# A nanobody against a desulfoferrodoxin family protein

The starting design is a nanobody that meets its target, a desulfoferrodoxin family protein from Eubacteriales, with all three CDR loops. Every structure and binding effect here is inferred by computation, not observed.

Target: MLHTQFYVCPVCGNVIYAAGEGAFNCCGISLPPLQPEEPDEAHFMHLELVDGERYVRIAHPMTKSHYISFFACVTSDRVILTKLYPEQNPEVCLPMRGHGWIYAYCNQHGLFRVHV

Starting design: QVQLQESGGGLVQAGESLRLSCAASGGTSKLQVMGWFRQAPGKEREFVASIIIVVDLPYAMDFVKGRFTISRDNSKNTLYLQMNSLKPEDTAVYYCAAGRRYLISDDEENFAYWGQGTQVTVSS

In silico complex, binder last:
């Protein structure tokens, strides 16, 4: 698997990912990497295979103050990130083949991941 | 549940300093922001300063820049407000506040947890 780290700027909301360690700045701030955790009940990822893609859904608010801000998948050779916005459905189809990690970021509760 | 307890308020003369403290307890591991608001008699509560915890990034209103400094002691889960060169117009109840949204903000809506406040009175 690619060693992928994610970063979020608390000023502008920008999302950065990198395929390794590094120092990254946004809006004049040195950003620490997000630390992924196993999902709790509120962030449980419902997964299905749909036509060879992975459909991901979380039963989660999508309000302006509390929402899933992005999904991503990481395989041996790919990182695919889908940015979400308030009032969208908390779901994505990821063109992910094979094994890897699926990530979800909640703007209030942090980064979660599951292995597939 | 997150609980916030302010201390350090009191009566001081103009030009003097005070240091306010806010001890946070209960489910604090998911807090993203802590800050200070104040409310003078007959006025709306207003933002003073905040800090984004994981990046230790302070943000303060212009009217207090250079006089007030927000800081945090991670080992004690304690937020501080150092208030220097105090003026009579700084007289207010000062509230500690905290929230889970990872965002720099001066908006009360982004702070879900509040202390009961501590009185600061600056006499001329």
């Amino acid at each position: 698997m690619l060693h992928t780290q994610f970063y979020v700027c608390p000023v502008c909301g920008n999302v950065i990912y990198a395929a390794g360690e590094g120092a990254f700045n946004c809006c004049g701030i040195s950003l620490p990497p997000l630390q992924p955790e196993e999902p709790d009940e509120a962030h449980f990822m419902h997964l299905e295979l749909v036509d060879g893609e992975r459909y991901v859904r979380i039963a989660h608010p999508m309000t302006k103050s509390h929402y899933i801000s992005f999904f991503a998948c990481v395989t041996s050779d790919r990182v695919i990130l889908t940015k979400l916005y308030p009032e969208q459905n908390p779901e994505v189809c990821l063109p992910m083949r094979g094994h890897g990690w699926i990530y979800a970021y909640c703007n209030q509760h942090g980064l979660f991941r599951v292995h597939v | 549940q997150v609980q916030l307890q302010e201390s350090g308020g009191g009566l001081v003369q103009a030009g003097e300093s005070l240091r306010l403290s806010c001890a946070a307890s209960g489910g604090t591991s998911k807090l993203q922001v802590m800050g200070w608001f104040r409310q003078a008699p007959g006025k709306e509560r207003e933002f003073v300063a905040s800090i984004i915890i994981v990046v230790d990034l302070p943000y303060a209103m212009d009217f207090v820049k250079g006089r007030f400094t927000i800081s945090r002691d991670n080992s004690k889960n304690t937020l501080y407000l150092q208030m220097n060169s105090l003026k009579p117009e700084d007289t207010a109840v000062y509230y500690c506040a905290a929230g889970r949204r990872y965002l720099i903000s001066d908006d009360e809506e982004n702070f879900a947890y509040w202390g009961q406040g501590t009185q600061v009175t600056v006499s001329s």

Numbering runs sequentially along each chain, without an antibody scheme. In CDR1, Lys30 forms a salt bridge with target Glu37. In CDR2, Ile52, Val54, Val55 and Leu57 cover a nonpolar patch formed by the target's Pro10, Ile29 and Pro32.

In CDR3, Arg100 meets target Gln108 and His109, while Arg101 reaches target Lys64 and Ser65. Tyr102 rests on target Val8 and Pro10, and Ile104 on target Val11. These two also make backbone-to-backbone hydrogen bonds, with target Asn107 and Pro10 respectively.

Each candidate carries mutations of the nanobody and is compared with the working design, the best so far.

## The CDR2 patch and the front of CDR3

Problem: Does mutating leucine 57 to isoleucine in CDR2 weaken predicted binding?

Solution: Yes, the candidate is predicted to bind less well. Leu57 lies against target Ile29, whereas the isoleucine version yields no reliable pose. The two side chains are equally large and similarly greasy, so shape may matter here. Leucine stays.

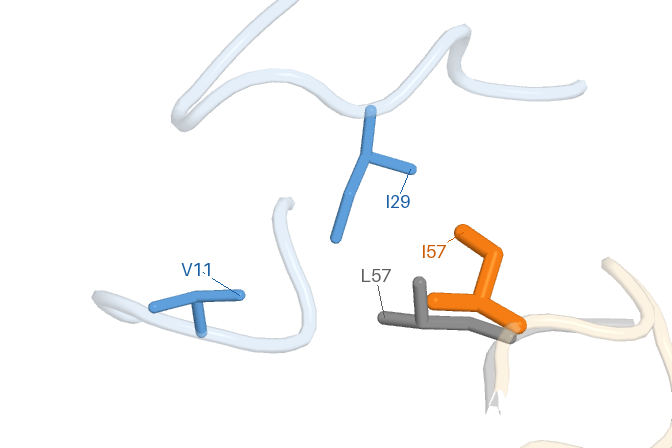
Leucine 57 to isoleucine near target Val11 and Ile29, with the old side chain gray, the new one orange and target residues blue. These views use one predicted model apiece and draw its polar contacts as dashes; the description keeps to bonds found in a majority of the models.

Problem: Is arginine 100 to phenylalanine in CDR3 better, worse or a tie?

Solution: Better, by prediction, and it enters the working design. Arginine packs against target Gln108 and hydrogen-bonds to His109; phenylalanine keeps only the packing. A flat, rigid ring may cover the glutamine well enough to outweigh the lost bond.

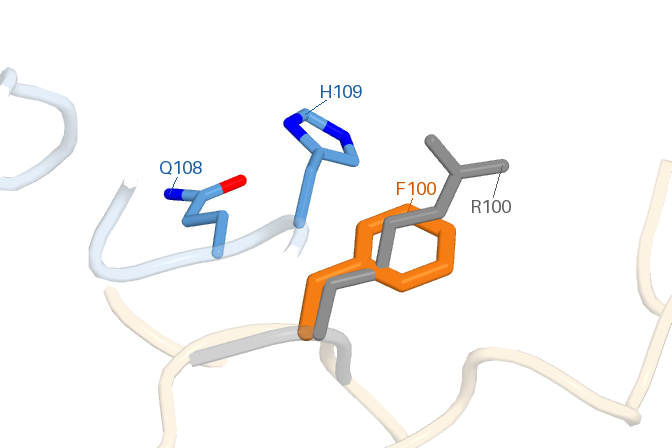
Arginine 100 to phenylalanine beside target Gln108 and His109.

Problem: Would a candidate with leucine 103 to isoleucine in CDR3 outcompete the working design?

Solution: No, it is expected to lose, so leucine stays. Leu103 grazes target Pro10 and Val11, and isoleucine grazes only Pro10. So small a difference hardly explains the result.

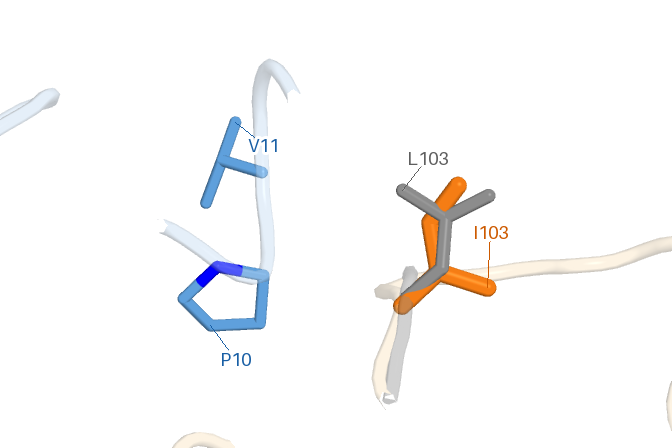
Leucine 103 to isoleucine beside target Pro10 and Val11.

Problem: Which way does binding move with arginine 101 to alanine and leucine 103 to asparagine?

Solution: Upward in the prediction, and both mutations carry forward. Arg101 packs on target Ser65 and hydrogen-bonds to the Lys64 backbone, while alanine merely brushes target Asn107 and Gln108. Asn103 lightly touches target Pro10 and Asn107 instead of Pro10 and Val11.

The nanobody's Gln32, in CDR1, also gains a hydrogen bond to the backbone of target Gln108. The loops may be settling differently, but neither mutation can be credited alone.

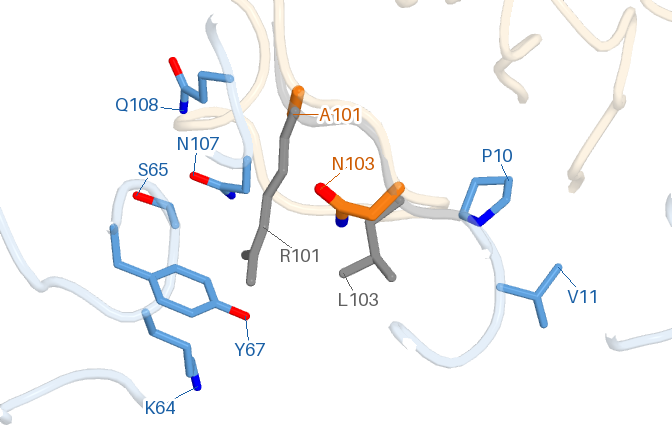
Arginine 101 to alanine and leucine 103 to asparagine, among target residues including Pro10, Lys64, Ser65, Asn107 and Gln108.

## The middle of CDR3

Problem: With phenylalanine 100 to arginine and tyrosine 102 to proline, does the nanobody bind less well?

Solution: Yes, far less well by prediction, and with no dependable pose. The candidate removes the rings resting on target Gln108 and on Val8 and Pro10. Proline also lacks a backbone NH and restricts the loop, which could disturb the pairing with target Asn107. Both mutations are dropped.

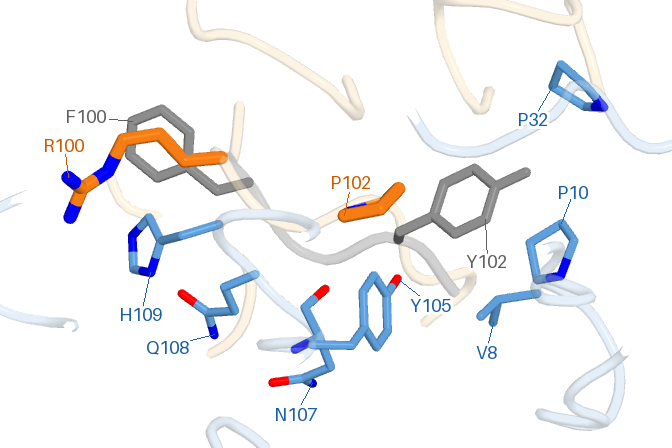
Phenylalanine 100 to arginine and tyrosine 102 to proline, laid onto the earlier design's pose near target Val8, Pro10, Asn107 and Gln108.

Problem: How should tyrosine 102 to serine be rated on its own: better, worse or tied?

Solution: Much worse in the model, which cannot place the nanobody with confidence. Serine keeps a hydroxyl and an ordinary backbone but has no ring to cover target Val8 and Pro10. That packing therefore appears central, and tyrosine stays.

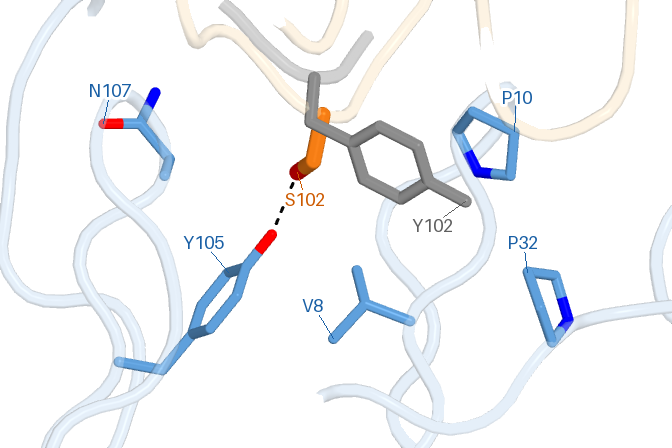
Tyrosine 102 to serine near target Val8, Pro10 and Asn107.

Problem: Could alanine 101 to leucine with tyrosine 102 to leucine outcompete the working design?

Solution: No, the pair is predicted to lose heavily, and its pose is uncertain. Leucine may be a poor substitute for a flat ring on target Val8 and Pro10, or it may crowd target Asn107 and Gln108, which Ala101 only skims. Neither mutation is kept.

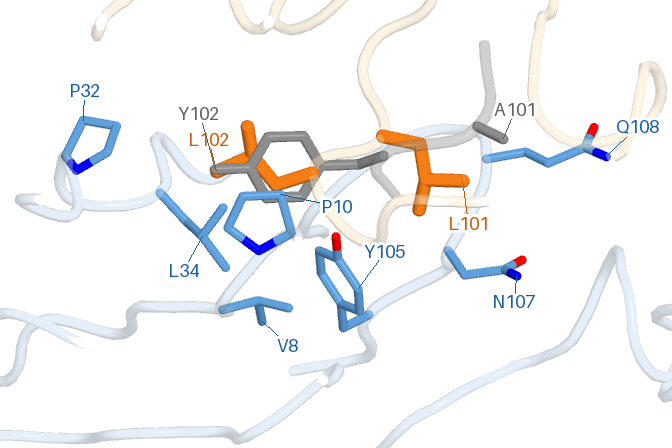
Alanine 101 to leucine and tyrosine 102 to leucine near target Val8, Pro10, Asn107 and Gln108.

## Around the target's Gln108

Problem: In which direction do leucine 57 to isoleucine and phenylalanine 100 to arginine shift binding?

Solution: Steeply downward, as computed. Ile57 still meets target Ile29 and Arg100 still meets target Gln108, but the nanobody's Gln32 loses its hydrogen bond. Each residue has already fared worse than the one it replaces, so both may contribute. The working design stands.

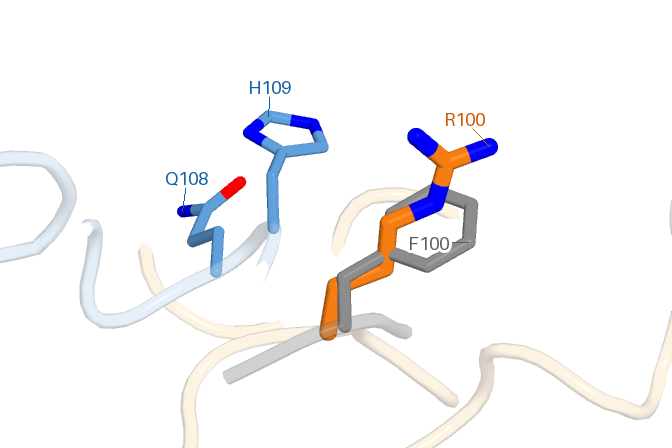
Phenylalanine 100 to arginine beside target Gln108 and His109.

Problem: Do glutamine 32 to histidine in CDR1 and glutamate 109 to arginine in CDR3 make a weaker binder?

Solution: Yes, the prediction is weaker, and both are set aside. His32 only brushes target Gln108, without glutamine's hydrogen bond to its backbone. The nanobody's residue 109 grazes target Ser65 and Gln108 with either charge. The lost bond is the visible cost, though the charge reversal may also count.

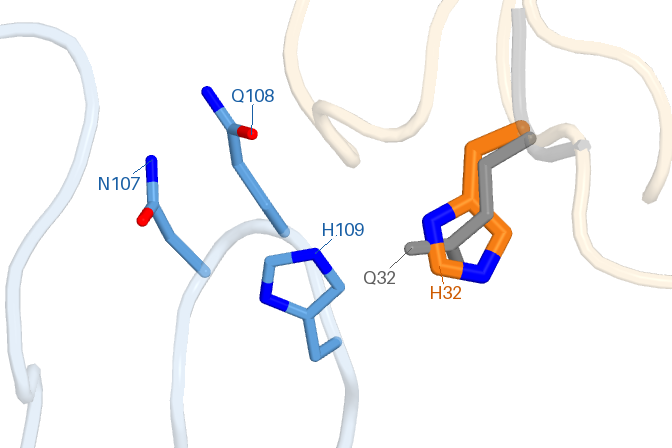
Glutamine 32 to histidine near target Asn107, Gln108 and His109.

Problem: Better, worse or a tie for alanine 101 to leucine with isoleucine 104 to leucine?

Solution: Far worse by prediction, with no trustworthy pose. Moving the branch at 104 could upset both its packing on target Val11 and its backbone bond to Pro10. Leucine may also be too large at 101, beside target Asn107 and Gln108. Both are discarded.

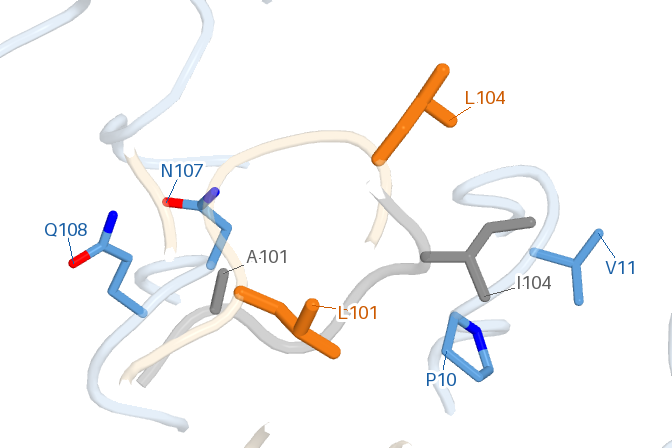
Alanine 101 to leucine and isoleucine 104 to leucine, laid onto the earlier design's pose near target Pro10, Val11, Asn107 and Gln108.

Problem: Would leucine 57 to glutamine plus alanine 101 to tyrosine beat the working design to the target?

Solution: No, the candidate is expected to trail far behind, and its placement is unresolved. Glutamine offers a polar amide to the hydrocarbon of target Ile29, while tyrosine adds bulk where alanine skims target Asn107 and Gln108. Either could be costly, and neither is retained.

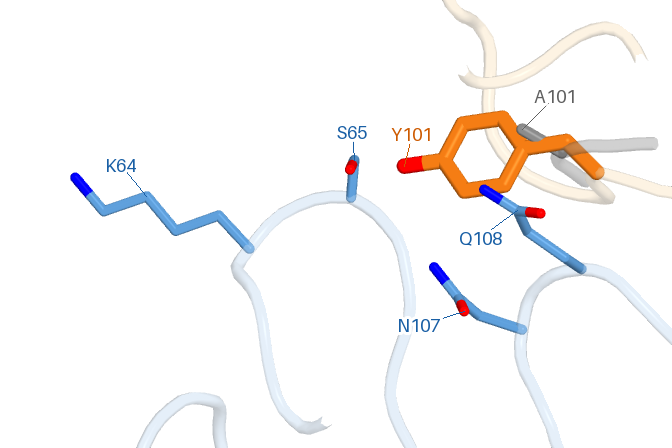
Alanine 101 to tyrosine near target Lys64, Ser65, Asn107 and Gln108.

## The target's Pro10, Val11 and Ile29

Problem: Where does valine 55 to aspartate in CDR2 take binding?

Solution: Sharply down in the model, so valine stays. Val55 touches target Ile29 and Pro32. Aspartate keeps only Pro32, and the neighboring Val54 loses its own contact with that proline. A carboxylate is costly to strip of water, and this nonpolar patch probably offers nothing in return.

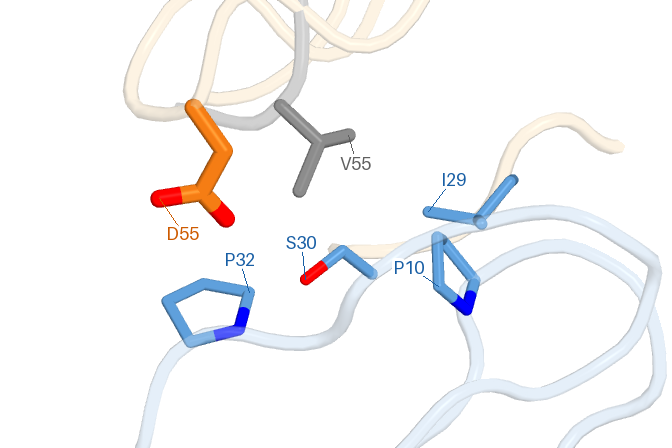
Valine 55 to aspartate near target Ile29, Ser30 and Pro32.

Problem: Does the nanobody bind less well with leucine 57 to threonine and asparagine 103 to arginine?

Solution: No, about as well by prediction, which leaves the working design in place. The shorter Thr57 only grazes target Gly28 and Ile29, and Val54 leaves target Pro32. However, Arg103 goes well beyond asparagine's light touch, packing against target Pro10, Val11 and Cys12 and hydrogen-bonding to the backbone of the latter two. The nanobody's Tyr59 also settles on target Val11 and Ile29. Gains and losses plausibly cancel.

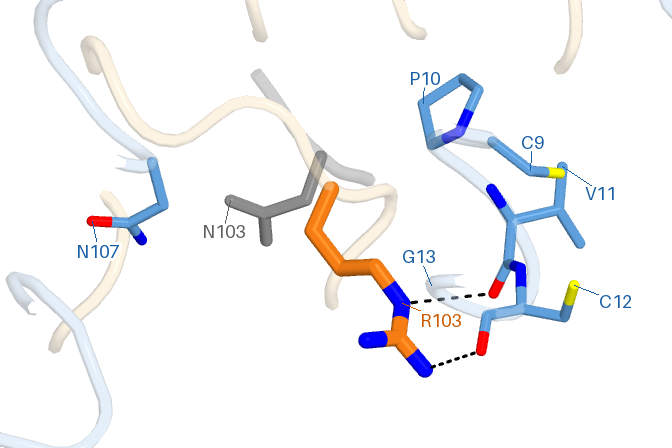
Asparagine 103 to arginine near target Pro10, Val11 and Cys12.

Problem: Are phenylalanine 100 to leucine and asparagine 103 to tryptophan together a gain, a loss or a tie?

Solution: A large predicted loss, and both are dropped. Tryptophan packs more fully than asparagine, against target Pro10, Ser65 and Asn107. Yet Leu100 only skims target Gln108 and His109, and the nanobody's Gln32 loses its hydrogen bond. The added contact does not seem to repay the loosened hold on Gln108.

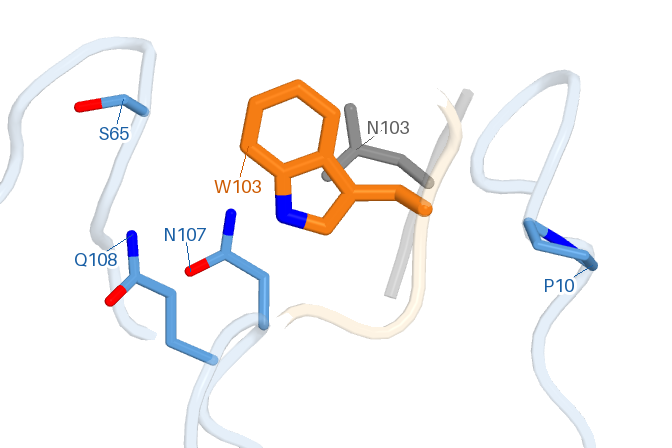
Asparagine 103 to tryptophan near target Pro10, Ser65 and Asn107.

Problem: Would leucine 57 to phenylalanine with tyrosine 102 to glutamate outcompete the working design?

Solution: No, it is expected to lose badly, with no convincing pose, and is set aside. Glutamate brings a charge where the tyrosine ring covers target Val8 and Pro10. Since replacing that ring with serine is already very damaging, this pair says little about phenylalanine beside target Ile29.

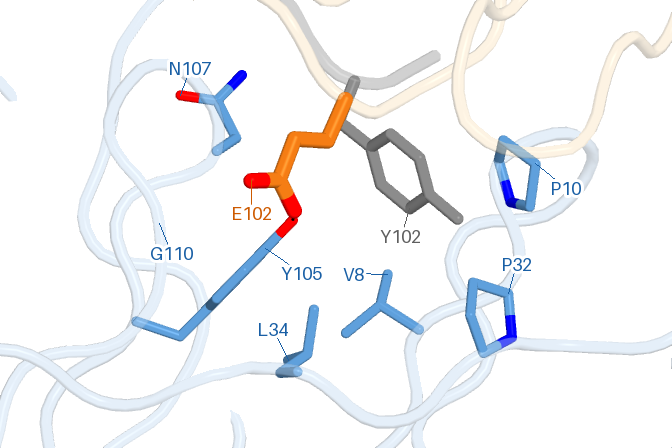
Tyrosine 102 to glutamate near target Val8, Pro10 and Asn107.

Problem: Which way does binding go with leucine 57 to phenylalanine and, in CDR3, asparagine 110 to serine?

Solution: Upward, as modelled, and both join the working design. Phe57 keeps leucine's contact with target Ile29 and extends to Val11. Ser110 grazes target Ser65 and Gln108 just as asparagine does, while Asn103 gains a hydrogen bond to target Asn107. The broader nonpolar cover is an appealing explanation, but the two mutations are not separated.

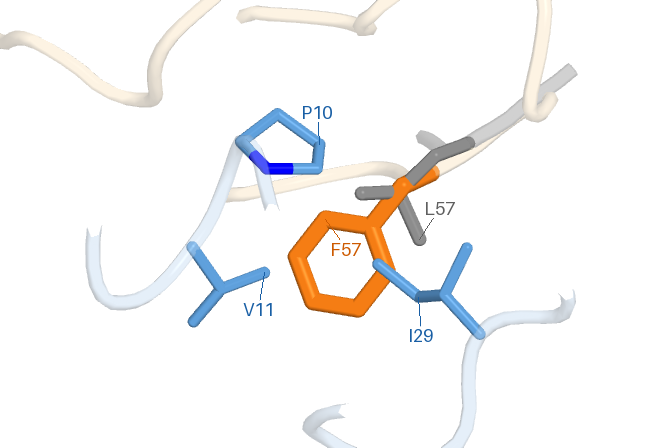
Leucine 57 to phenylalanine near target Pro10, Val11 and Ile29.

Problem: Do phenylalanine 57 to isoleucine and glutamate 109 to isoleucine weaken binding?

Solution: Yes, greatly in the prediction, and the pose becomes unreliable. The candidate gives up the ring spanning target Val11 and Ile29, and puts a greasy side chain by the polar target residues Ser65 and Gln108. Isoleucine's earlier showing at 57 makes that mutation a suspect, though not a proven cause. Neither is kept.

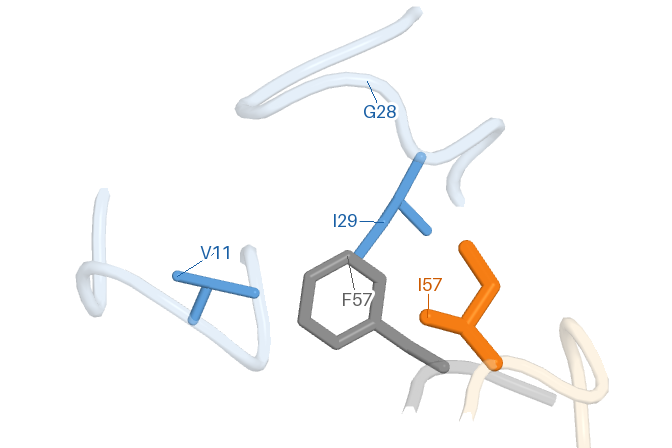
Phenylalanine 57 to isoleucine near target Val11, Gly28 and Ile29.

## The whole interface

The best design carries Phe57, Phe100, Ala101, Asn103 and Ser110. It is predicted to bind far better than the start, with a confidently modelled interface that no longer features the Lys30 salt bridge.

Final design: QVQLQESGGGLVQAGESLRLSCAASGGTSKLQVMGWFRQAPGKEREFVASIIIVVDFPYAMDFVKGRFTISRDNSKNTLYLQMNSLKPEDTAVYYCAAGFAYNISDDEESFAYWGQGTQVTVSS

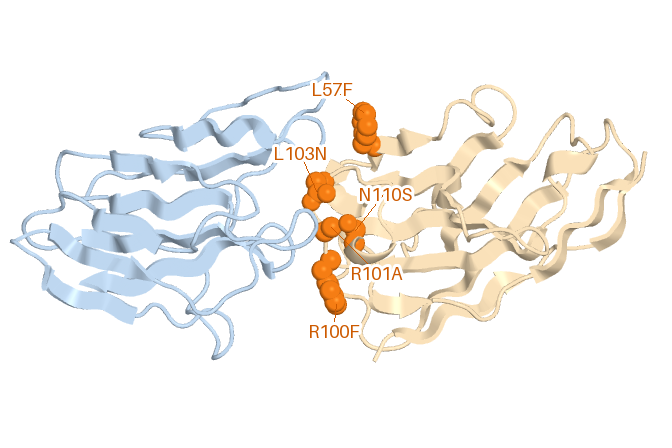
The final complex, with the target pale blue, the nanobody pale orange and the side chains that differ from the start as orange spheres.

The predictions favor nonpolar cover over the target's Val8, Pro10, Val11, Ile29 and Pro32. The nanobody supplies it with Ile52, Val54 and Val55, an aromatic ring at 57, and Tyr102 and Ile104, which also pair with the target's backbone. At target Gln108, they favor a phenylalanine ring at 100 and a backbone hydrogen bond from Gln32. Small Ala101 and polar Asn103, which bonds to target Asn107, complete the arrangement, although their benefit is seen only together.

The predictions disfavor replacing Tyr102, putting aspartate at 55, using isoleucine at 57 or 103, and returning arginine to 100. Enlarging Ala101 or altering Gln32 or Ile104 also looks risky, though those mutations are tested only in pairs.